The target was a cupin domain-containing protein from Pseudomonadota.

Target sequence: MLCDGAHSAWHQIKSDEVWHFYAGEPLNVHVIDEAGSLITHRLGNALVHPEAVFQAVVPAGRWFAAECADPATFALVGCTVAPGFEFSEFELANVAALKAQHPQHSVVIERLGPAAQPV

Starting nanobody, numbered sequentially along the chain: QVQLVESGGGLVQAGGSLRLSCAVSGRTSSVYFTGWFRQAPGKEREFVATILLSYGATLYADSVKGRFTISRDTAKNMVFLQMNSLKIEDTALYYCAVITSGTGPSYESAEKYQYWGQGTQVTVSS

Backbone model:
Amino acid sequence: MLCDGAHSAWHQIKSDEVWHFYAGEPLNVHVIDEAGSLITHRLGNALVHPEAVFQAVVPAGRWFAAECADPATFALVGCTVAPGFEFSEFELANVAALKAQHPQHSVVIERLGPAAQPV
Amino acid sequence: QVQLVESGGGLVQAGGSLRLSCAVSGRTSSVYFTGWFRQAPGKEREFVATILLSYGATLYADSVKGRFTISRDTAKNMVFLQMNSLKIEDTALYYCAVITSGTGPSYESAEKYQYWGQGTQVTVSS
């Protein structure tokens, strides 16, 4: 569950991850694809919100992050990992490196990055 | 800023059990891993276990696999180390530590951890 301005920081795994919307207001799942384009899935109640989807797939190996579309709201979501999550598959982003690879997305990378390394 | 306080150390007989706790406070939303390291007198600090808080995935040093279990209580911002079948060689000062920024894989390496507690002593007697 994501709430109260919390976010899922930029990371990748070596399995597909499916996000499922259950309740609340929309959540944006941001994905950097193989071409370096930013794809944003608006996870939410598609019966109420235009462009929302109940499920979104993040393919294996993609960098992704998530945040509530409105930081004053909450979203109850779940994730499934296929074929399954293993510890060695997880990598938390280094913000400086990710920005260097995708400078056109620097604002969203910085906003949803892990805490900066001490200088 | 993140602060860490360990507790639960003490004296225990070989074969016994202890449960260590790590209370994490401050900017807890920036904490991605919480791990345990230990240091015996005259030895280098060694990795014990770590947990990825978001997915719950765990990694253990070979020397503790099957005897120690790391777990979390996300609502209370606490991480625990259940230590069973304790051996004399488990005697050490046990530290919890957290990763708050990305530096690549190798989450068993102490240099990946940005904030450290003061440690809690575990002494295993025969």

All structures and changes in binding described here were predicted, not measured.

## Variant 1: positions 32, 55 and 101

With asparagine in place of Tyr32, valine in place of Tyr55 and isoleucine in place of Ser101, predicted binding deteriorated. The mutations spanned all three binding loops (CDRs), but neither this variant nor the starting nanobody could be placed reliably on the target, so contacts offered no explanation. The starting design remained the current lead.

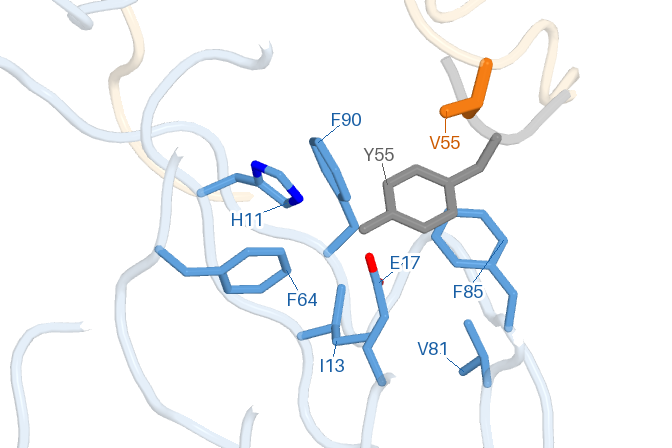
Valine in place of Tyr55 near target His11, Glu17 and Phe85, with the old side chain gray, the new one orange and target residues blue. In every panel, a dashed line is a polar contact in that particular model; only those that persist from model to model count as bonds in the text.

## Variant 2: positions 32 and 54

Aspartate in place of Tyr32, with methionine in place of Ser54, was a predicted gain for binding and became the current lead. A credible pose emerged, with Met54 in CDR2 against target His11 and Trp19, while Asp32 in CDR1 found no lasting partner. Methionine's flexible, nonpolar chain suits aromatic rings, though either mutation could have contributed.

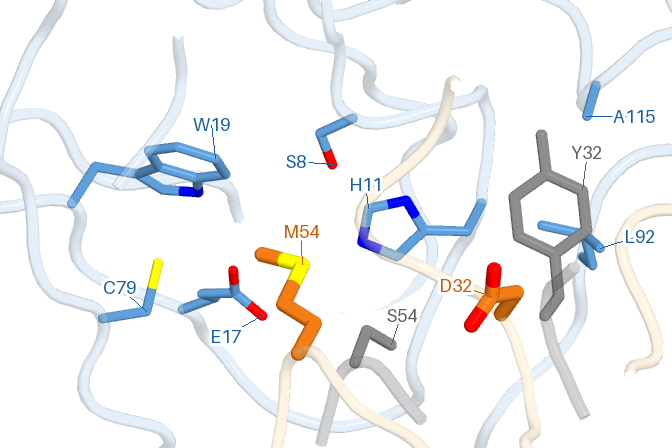
Methionine in place of Ser54 and aspartate in place of Tyr32, with target His11, Trp19 and Leu92.

## Variant 3: positions 33 and 100

The variant with aspartate in place of Phe33 and glutamine in place of Thr100 was predicted to bind far worse. Phe33 in CDR1 had rested on target Phe87 and Phe90, whereas Thr100 in CDR3 had only grazed the target. The pose became uncertain, plausibly because burying a charge against aromatic rings is costly.

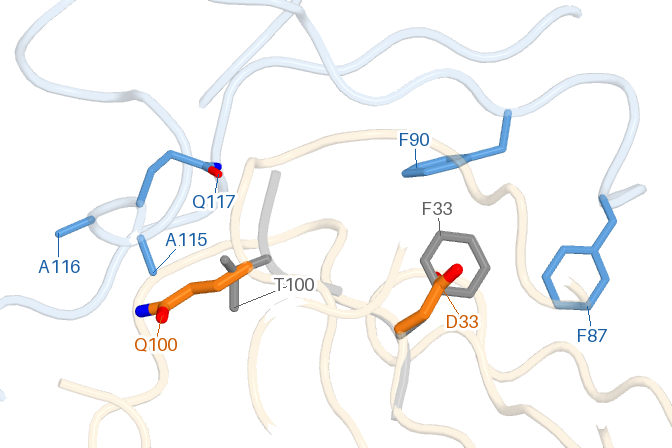
Glutamine in place of Thr100 and aspartate in place of Phe33, overlaid on the earlier pose near target Phe87, Phe90 and Ala115.

## Variant 4: positions 52 and 54

Isoleucine in place of Leu52 and serine in place of Met54 yielded a binder computed to match the current lead, which was kept. In CDR2, Ile52 held target Phe85 and Phe90 but let go of Phe87, which binder Thr50 picked up. Ser54 lost methionine's packing, so those contacts seemed dispensable in this setting.

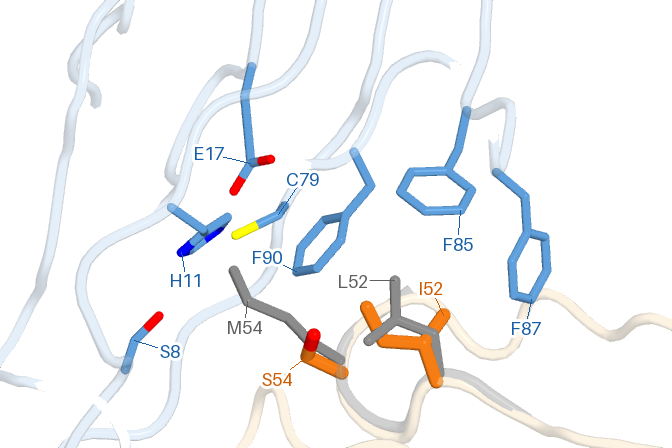
Isoleucine in place of Leu52 and serine in place of Met54, with target His11, Phe85, Phe87 and Phe90.

## Variant 5: positions 52, 55 and 114

With isoleucine in place of Leu52, histidine in place of Tyr55 and asparagine in place of Gln114, predicted binding held steady, and the current lead stayed. Tyr55 in CDR2 had hydrogen-bonded to target His11 and Glu17 while nestling against Ile13, Val81, Phe85 and Phe90. The smaller histidine kept only Glu17 and Phe85. Ile52 again gave up target Phe87, and position 114 made no stable contact either way. The contacts did not explain why these losses were tolerated.

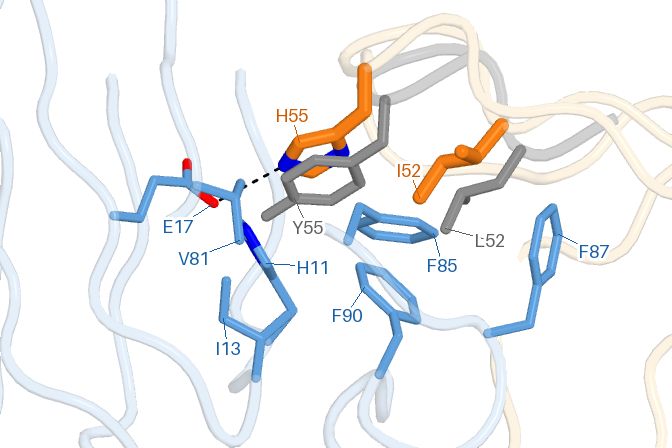
Histidine in place of Tyr55 and isoleucine in place of Leu52, with target His11, Glu17, Phe85 and Phe87.

## Variant 6: positions 52 and 103

Methionine in place of Leu52, with leucine in place of Thr103, was a loss for modelled binding. Leu52 had lain against target Phe85, Phe87 and Phe90, and Thr103 in CDR3 had brushed target Leu92 through Asn94. A more flexible chain may have fitted the aromatic patch less well, but there was no dependable pose to check.

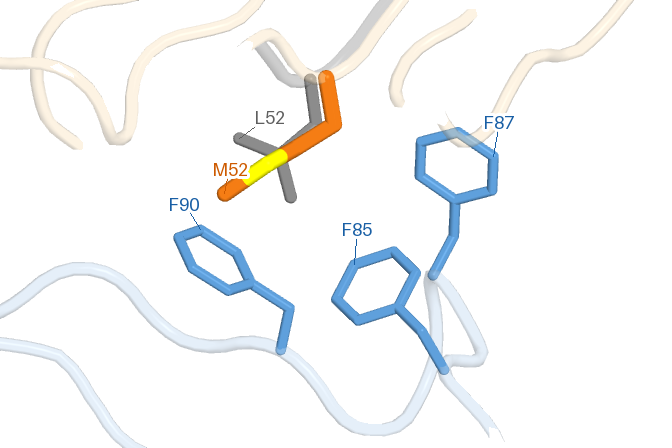
Methionine in place of Leu52 beside target Phe85, Phe87 and Phe90.

## Variant 7: positions 29 and 31

The variant with histidine in place of Ser29 and arginine in place of Val31 was expected to bind worse. In CDR1, Ser29 had hydrogen-bonded to the backbone of target Ala9, and Val31 had sat against target Ala9, His11 and Leu92. No clear pose remained, perhaps because the larger side chains crowded this close approach.

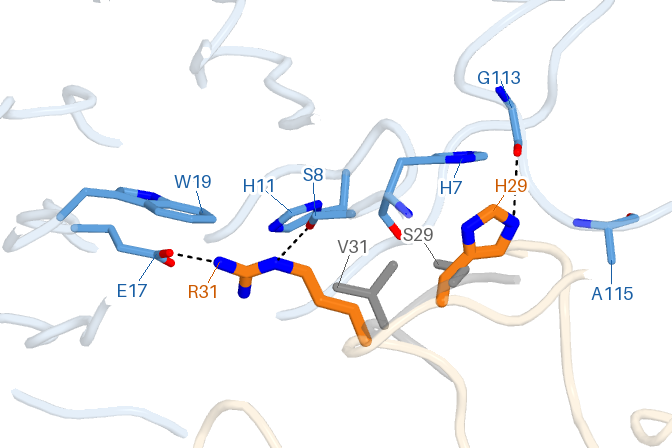
Arginine in place of Val31 and histidine in place of Ser29, with target His7, Ser8 and His11.

## Variant 8: positions 30 and 33

Arginine in place of Ser30 and tyrosine in place of Phe33 yielded a looser predicted binder, with an uncertain pose. Ser30 had paired backbone to backbone with target His7. Arginine's bulk might have disturbed that pairing, or tyrosine's hydroxyl might have sat poorly against target Phe87 and Phe90.

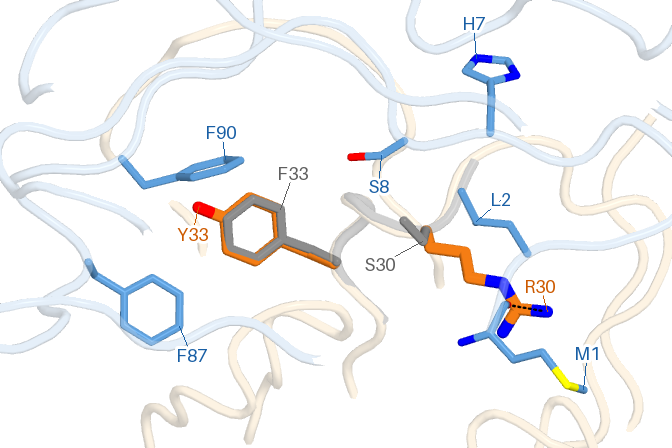
Arginine in place of Ser30 and tyrosine in place of Phe33, with target His7, Ser8, Phe87 and Phe90.

## Variant 9: positions 33 and 55

With glutamate in place of Phe33 and arginine in place of Tyr55, computed binding deteriorated sharply. Both original rings had leaned on the target's phenylalanine patch, and the variant could not be positioned with confidence. As in variant 3, charge against a largely nonpolar surface was a likely cause.

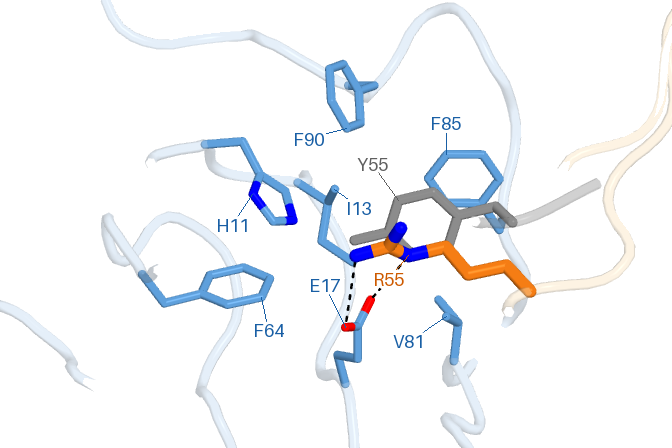
Arginine in place of Tyr55 near target His11, Glu17, Phe85 and Phe90.

## Variant 10: positions 33, 58 and 104

Valine in place of Phe33, arginine in place of Thr58 and histidine in place of Gly104 were together a large predicted gain, and all were carried forward. Val33 only skimmed target Phe87, Phe90 and Leu92. Arg58 grazed target Phe87, as threonine had, and His104 had no regular partner.

Elsewhere, binder Arg27 gained packing against target His7 and Ala115 and a hydrogen bond to the backbone of Arg111, while binder Met54 left target His11. The smaller valine may have let CDR1 settle differently, but contacts at the mutated sites did not themselves explain the gain.

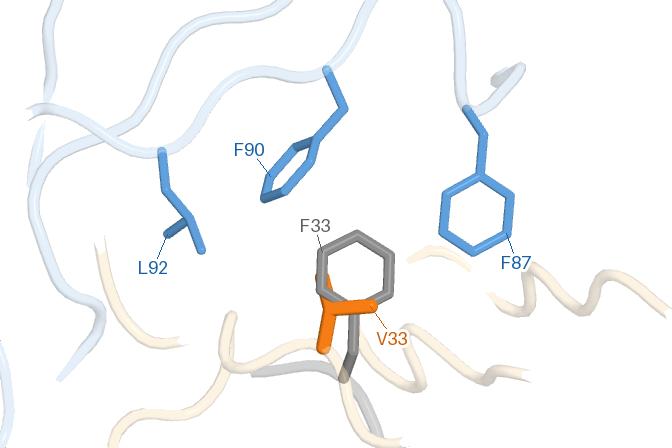
Valine in place of Phe33 beside target Phe87, Phe90 and Leu92.

## Variant 11: positions 52 and 55

The variant with methionine in place of Leu52 and histidine in place of Tyr55 was predicted to bind far worse than the current lead. Met52 kept leucine's aromatic partners, while His55 held target Glu17 but lost His11, Ile13 and Phe90. Histidine had been tolerated in variant 5, so the methionine or the changed background probably mattered too.

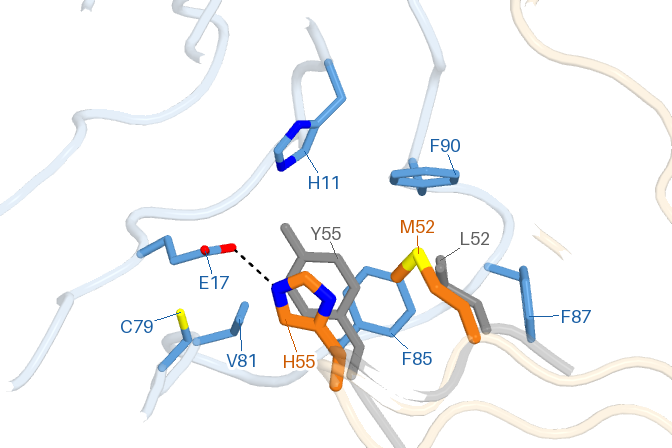
Histidine in place of Tyr55 and methionine in place of Leu52, with target His11, Glu17, Phe85 and Phe90.

## Variant 12: positions 30 and 55

Glycine in place of Ser30 and phenylalanine in place of Tyr55 yielded a much looser modelled binder, without a trustworthy pose. Each mutation removed a hydroxyl: Ser30 had by now been hydrogen-bonding to target Ser8, and Tyr55 to target His11 and Glu17. Losing those bonds could account for the result, as could a floppier CDR1.

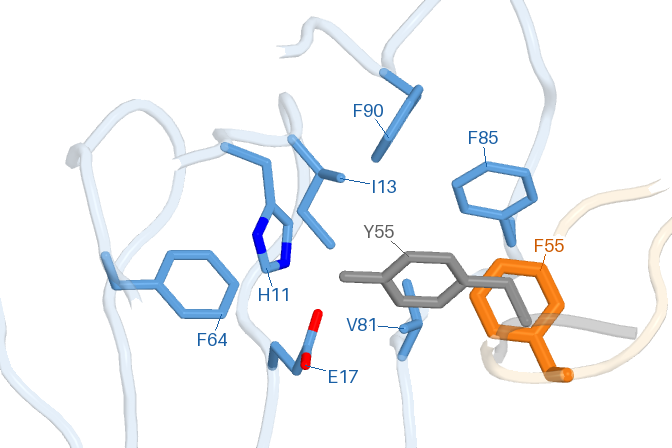
Phenylalanine in place of Tyr55, overlaid on the earlier pose near target His11, Glu17 and Phe85.

## Variant 13: positions 29, 55 and 115

With glycine in place of Ser29, alanine in place of Tyr55 and aspartate in place of Tyr115, predicted binding fell steeply. Ser29 had bonded to the backbone of target His7 and Ala9, while Tyr115 in CDR3 had just reached target Ala116. The pose was unresolved, and I suspected the loss of Tyr55's ring and hydroxyl most, though nothing isolated it.

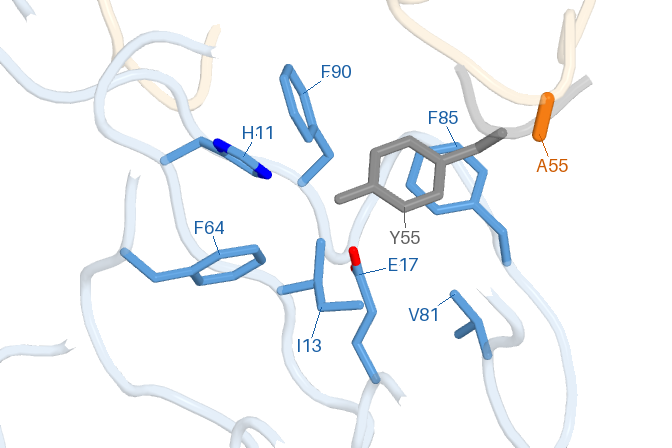
Alanine in place of Tyr55, overlaid on the earlier pose near target Ile13, Glu17, Val81 and Phe85.

## Variant 14: positions 33 and 106

Phenylalanine in place of Val33, with threonine in place of Ser106, was a computed loss for binding. The restored ring pressed on target Phe87 and Phe90, but binder Thr50 and Leu52 lost the former and binder Tyr107 the latter. Position 106 made no lasting contact in either form, which suggested that the large ring was displacing its neighbours.

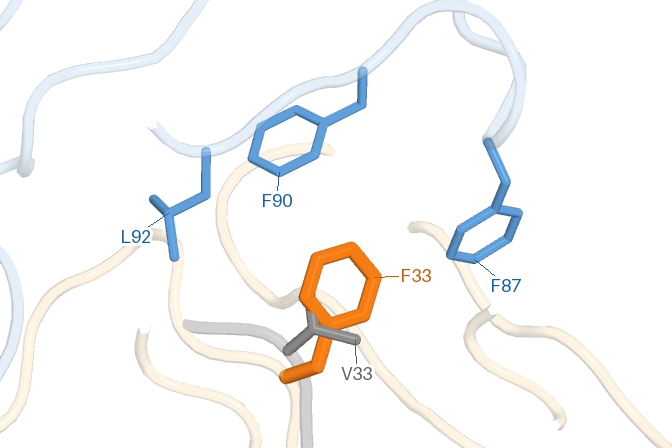
Phenylalanine in place of Val33 beside target Phe87, Phe90 and Leu92.

## Variant 15: positions 52 and 59

The variant with phenylalanine in place of Leu52 and lysine in place of Leu59 was expected to bind far worse. Phe52 still met target Phe85, Phe87 and Phe90, and Lys59 still met Phe87, though binder Arg27 lost target His7. These contacts explained little; extra bulk or charge in CDR2 may have spoiled the fit.

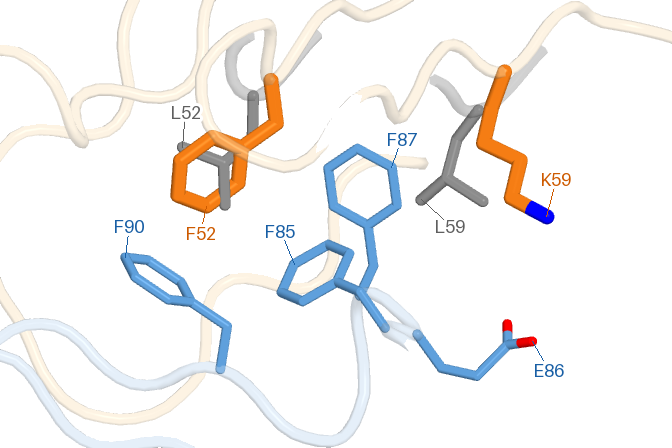
Phenylalanine in place of Leu52 and lysine in place of Leu59, with target Phe85, Glu86, Phe87 and Phe90.

## Variant 16: positions 99 and 105

Valine in place of Ile99 and glycine in place of Pro105 yielded a tighter predicted binder, which became the current lead. Val99 settled against target Leu92, which isoleucine had scarcely reached, while Gly105, like proline, had no steady partner. Binder Val33 and Gln114 gained packing with target Phe87 and Gln117 respectively, and binder Tyr115 bonded to the backbone of target Ala116, although binder Arg27 left target His7. A smaller side chain or a freer backbone may have let CDR3 lie closer.

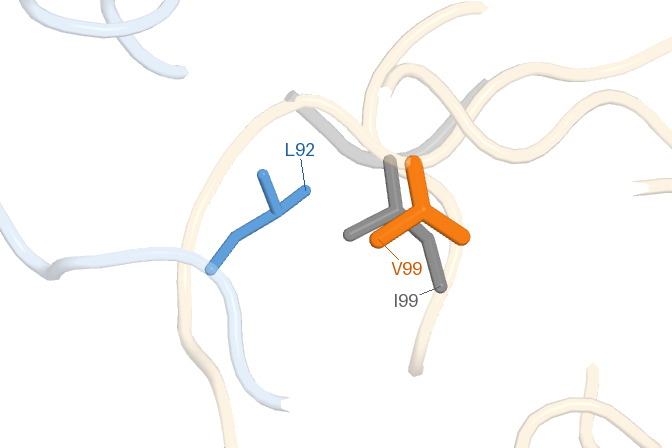
Valine in place of Ile99 beside target Leu92.

## Variant 17: positions 54 and 112

With serine in place of Met54 and arginine in place of Lys112, modelled binding deteriorated greatly. Met54 had been tucked against target Met1, Trp19 and Cys79, and serine kept none of this. Arg112 in CDR3 formed a new salt bridge with target Glu91, but the pose shifted and binder Ser29 lost its bonds to target His7 and Ala9. Since Ser54 had been tolerated in variant 4, either methionine had become more important or the arginine helped draw the binder out of position.

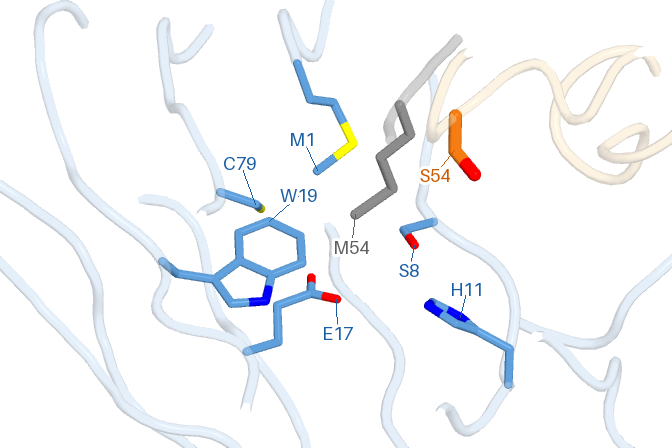
Serine in place of Met54 near target Met1, Trp19 and Cys79.

## Variant 18: positions 29 and 58

Glycine in place of Ser29, with serine in place of Arg58, was a predicted loss for binding. Gly29 merely brushed target His7, without serine's hydrogen bonds, and binder Arg27 and Ser30 lost their bonds to target Arg111 and Ser8 respectively. Position 58 grazed target Phe87 as before. New packing on target His11 and a salt bridge from binder Lys112 to target Glu91 apparently could not offset the loosened CDR1.

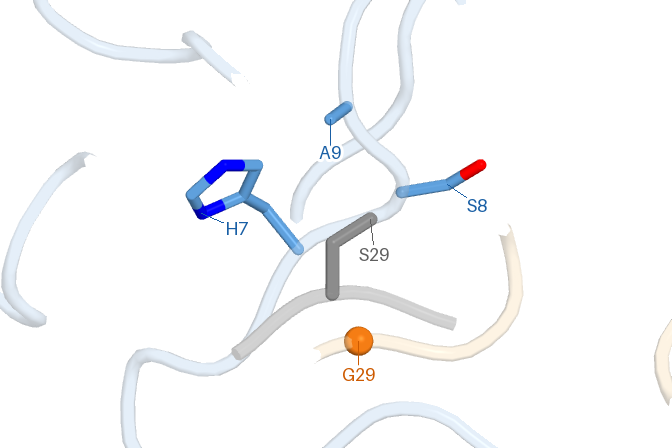
Glycine in place of Ser29 beside target His7, Ser8 and Ala9.

## What this target wants from a binder

The best design was variant 16, predicted to bind far better than the start, with moderate confidence in its modelled interface. It carried Asp32 and Met54 from variant 2, Val33, Arg58 and His104 from variant 10, and its own Val99 and Gly105.

Final sequence: QVQLVESGGGLVQAGGSLRLSCAVSGRTSSVDVTGWFRQAPGKEREFVATILLMYGARLYADSVKGRFTISRDTAKNMVFLQMNSLKIEDTALYYCAVVTSGTHGSYESAEKYQYWGQGTQVTVSS

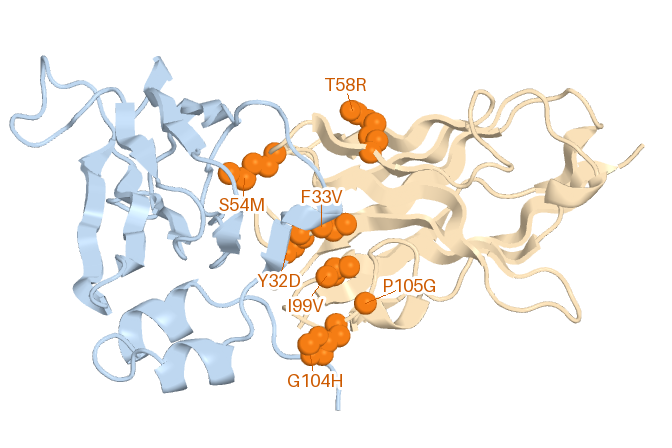
The whole final complex, with the target pale blue, the binder pale orange and side chains that differ from the start as orange spheres.

The predictions favored covering target Phe85, Phe87, Phe90 and Leu92 with compact, mostly nonpolar side chains: binder Val31, Val33, Thr50, Leu52, Ala57, Leu59 and Val99, joined by the ring of Tyr107. They favored tyrosine at binder position 55, combining packing with hydrogen bonds to target His11 and Glu17, and methionine at 54, reaching target Trp19 and Cys79.

Around that core, they favored hydrogen bonds to the target's backbone. Small binder serines at 29 and 30 held target His7 through Ala9, binder Arg27 reached target Arg111 and Gly113, binder Gly102 paired with target Leu92 and Ala93, and binder Tyr115 held target Ala116.

Because mutations always came in combination, what to avoid remained an inference. The predictions disfavored variants with charge or a large ring at binder position 33, methionine or phenylalanine at 52, lysine at 59, bulky residues at 29 to 31, or glycine at 29 or 30, along with nearly every variant that replaced Tyr55.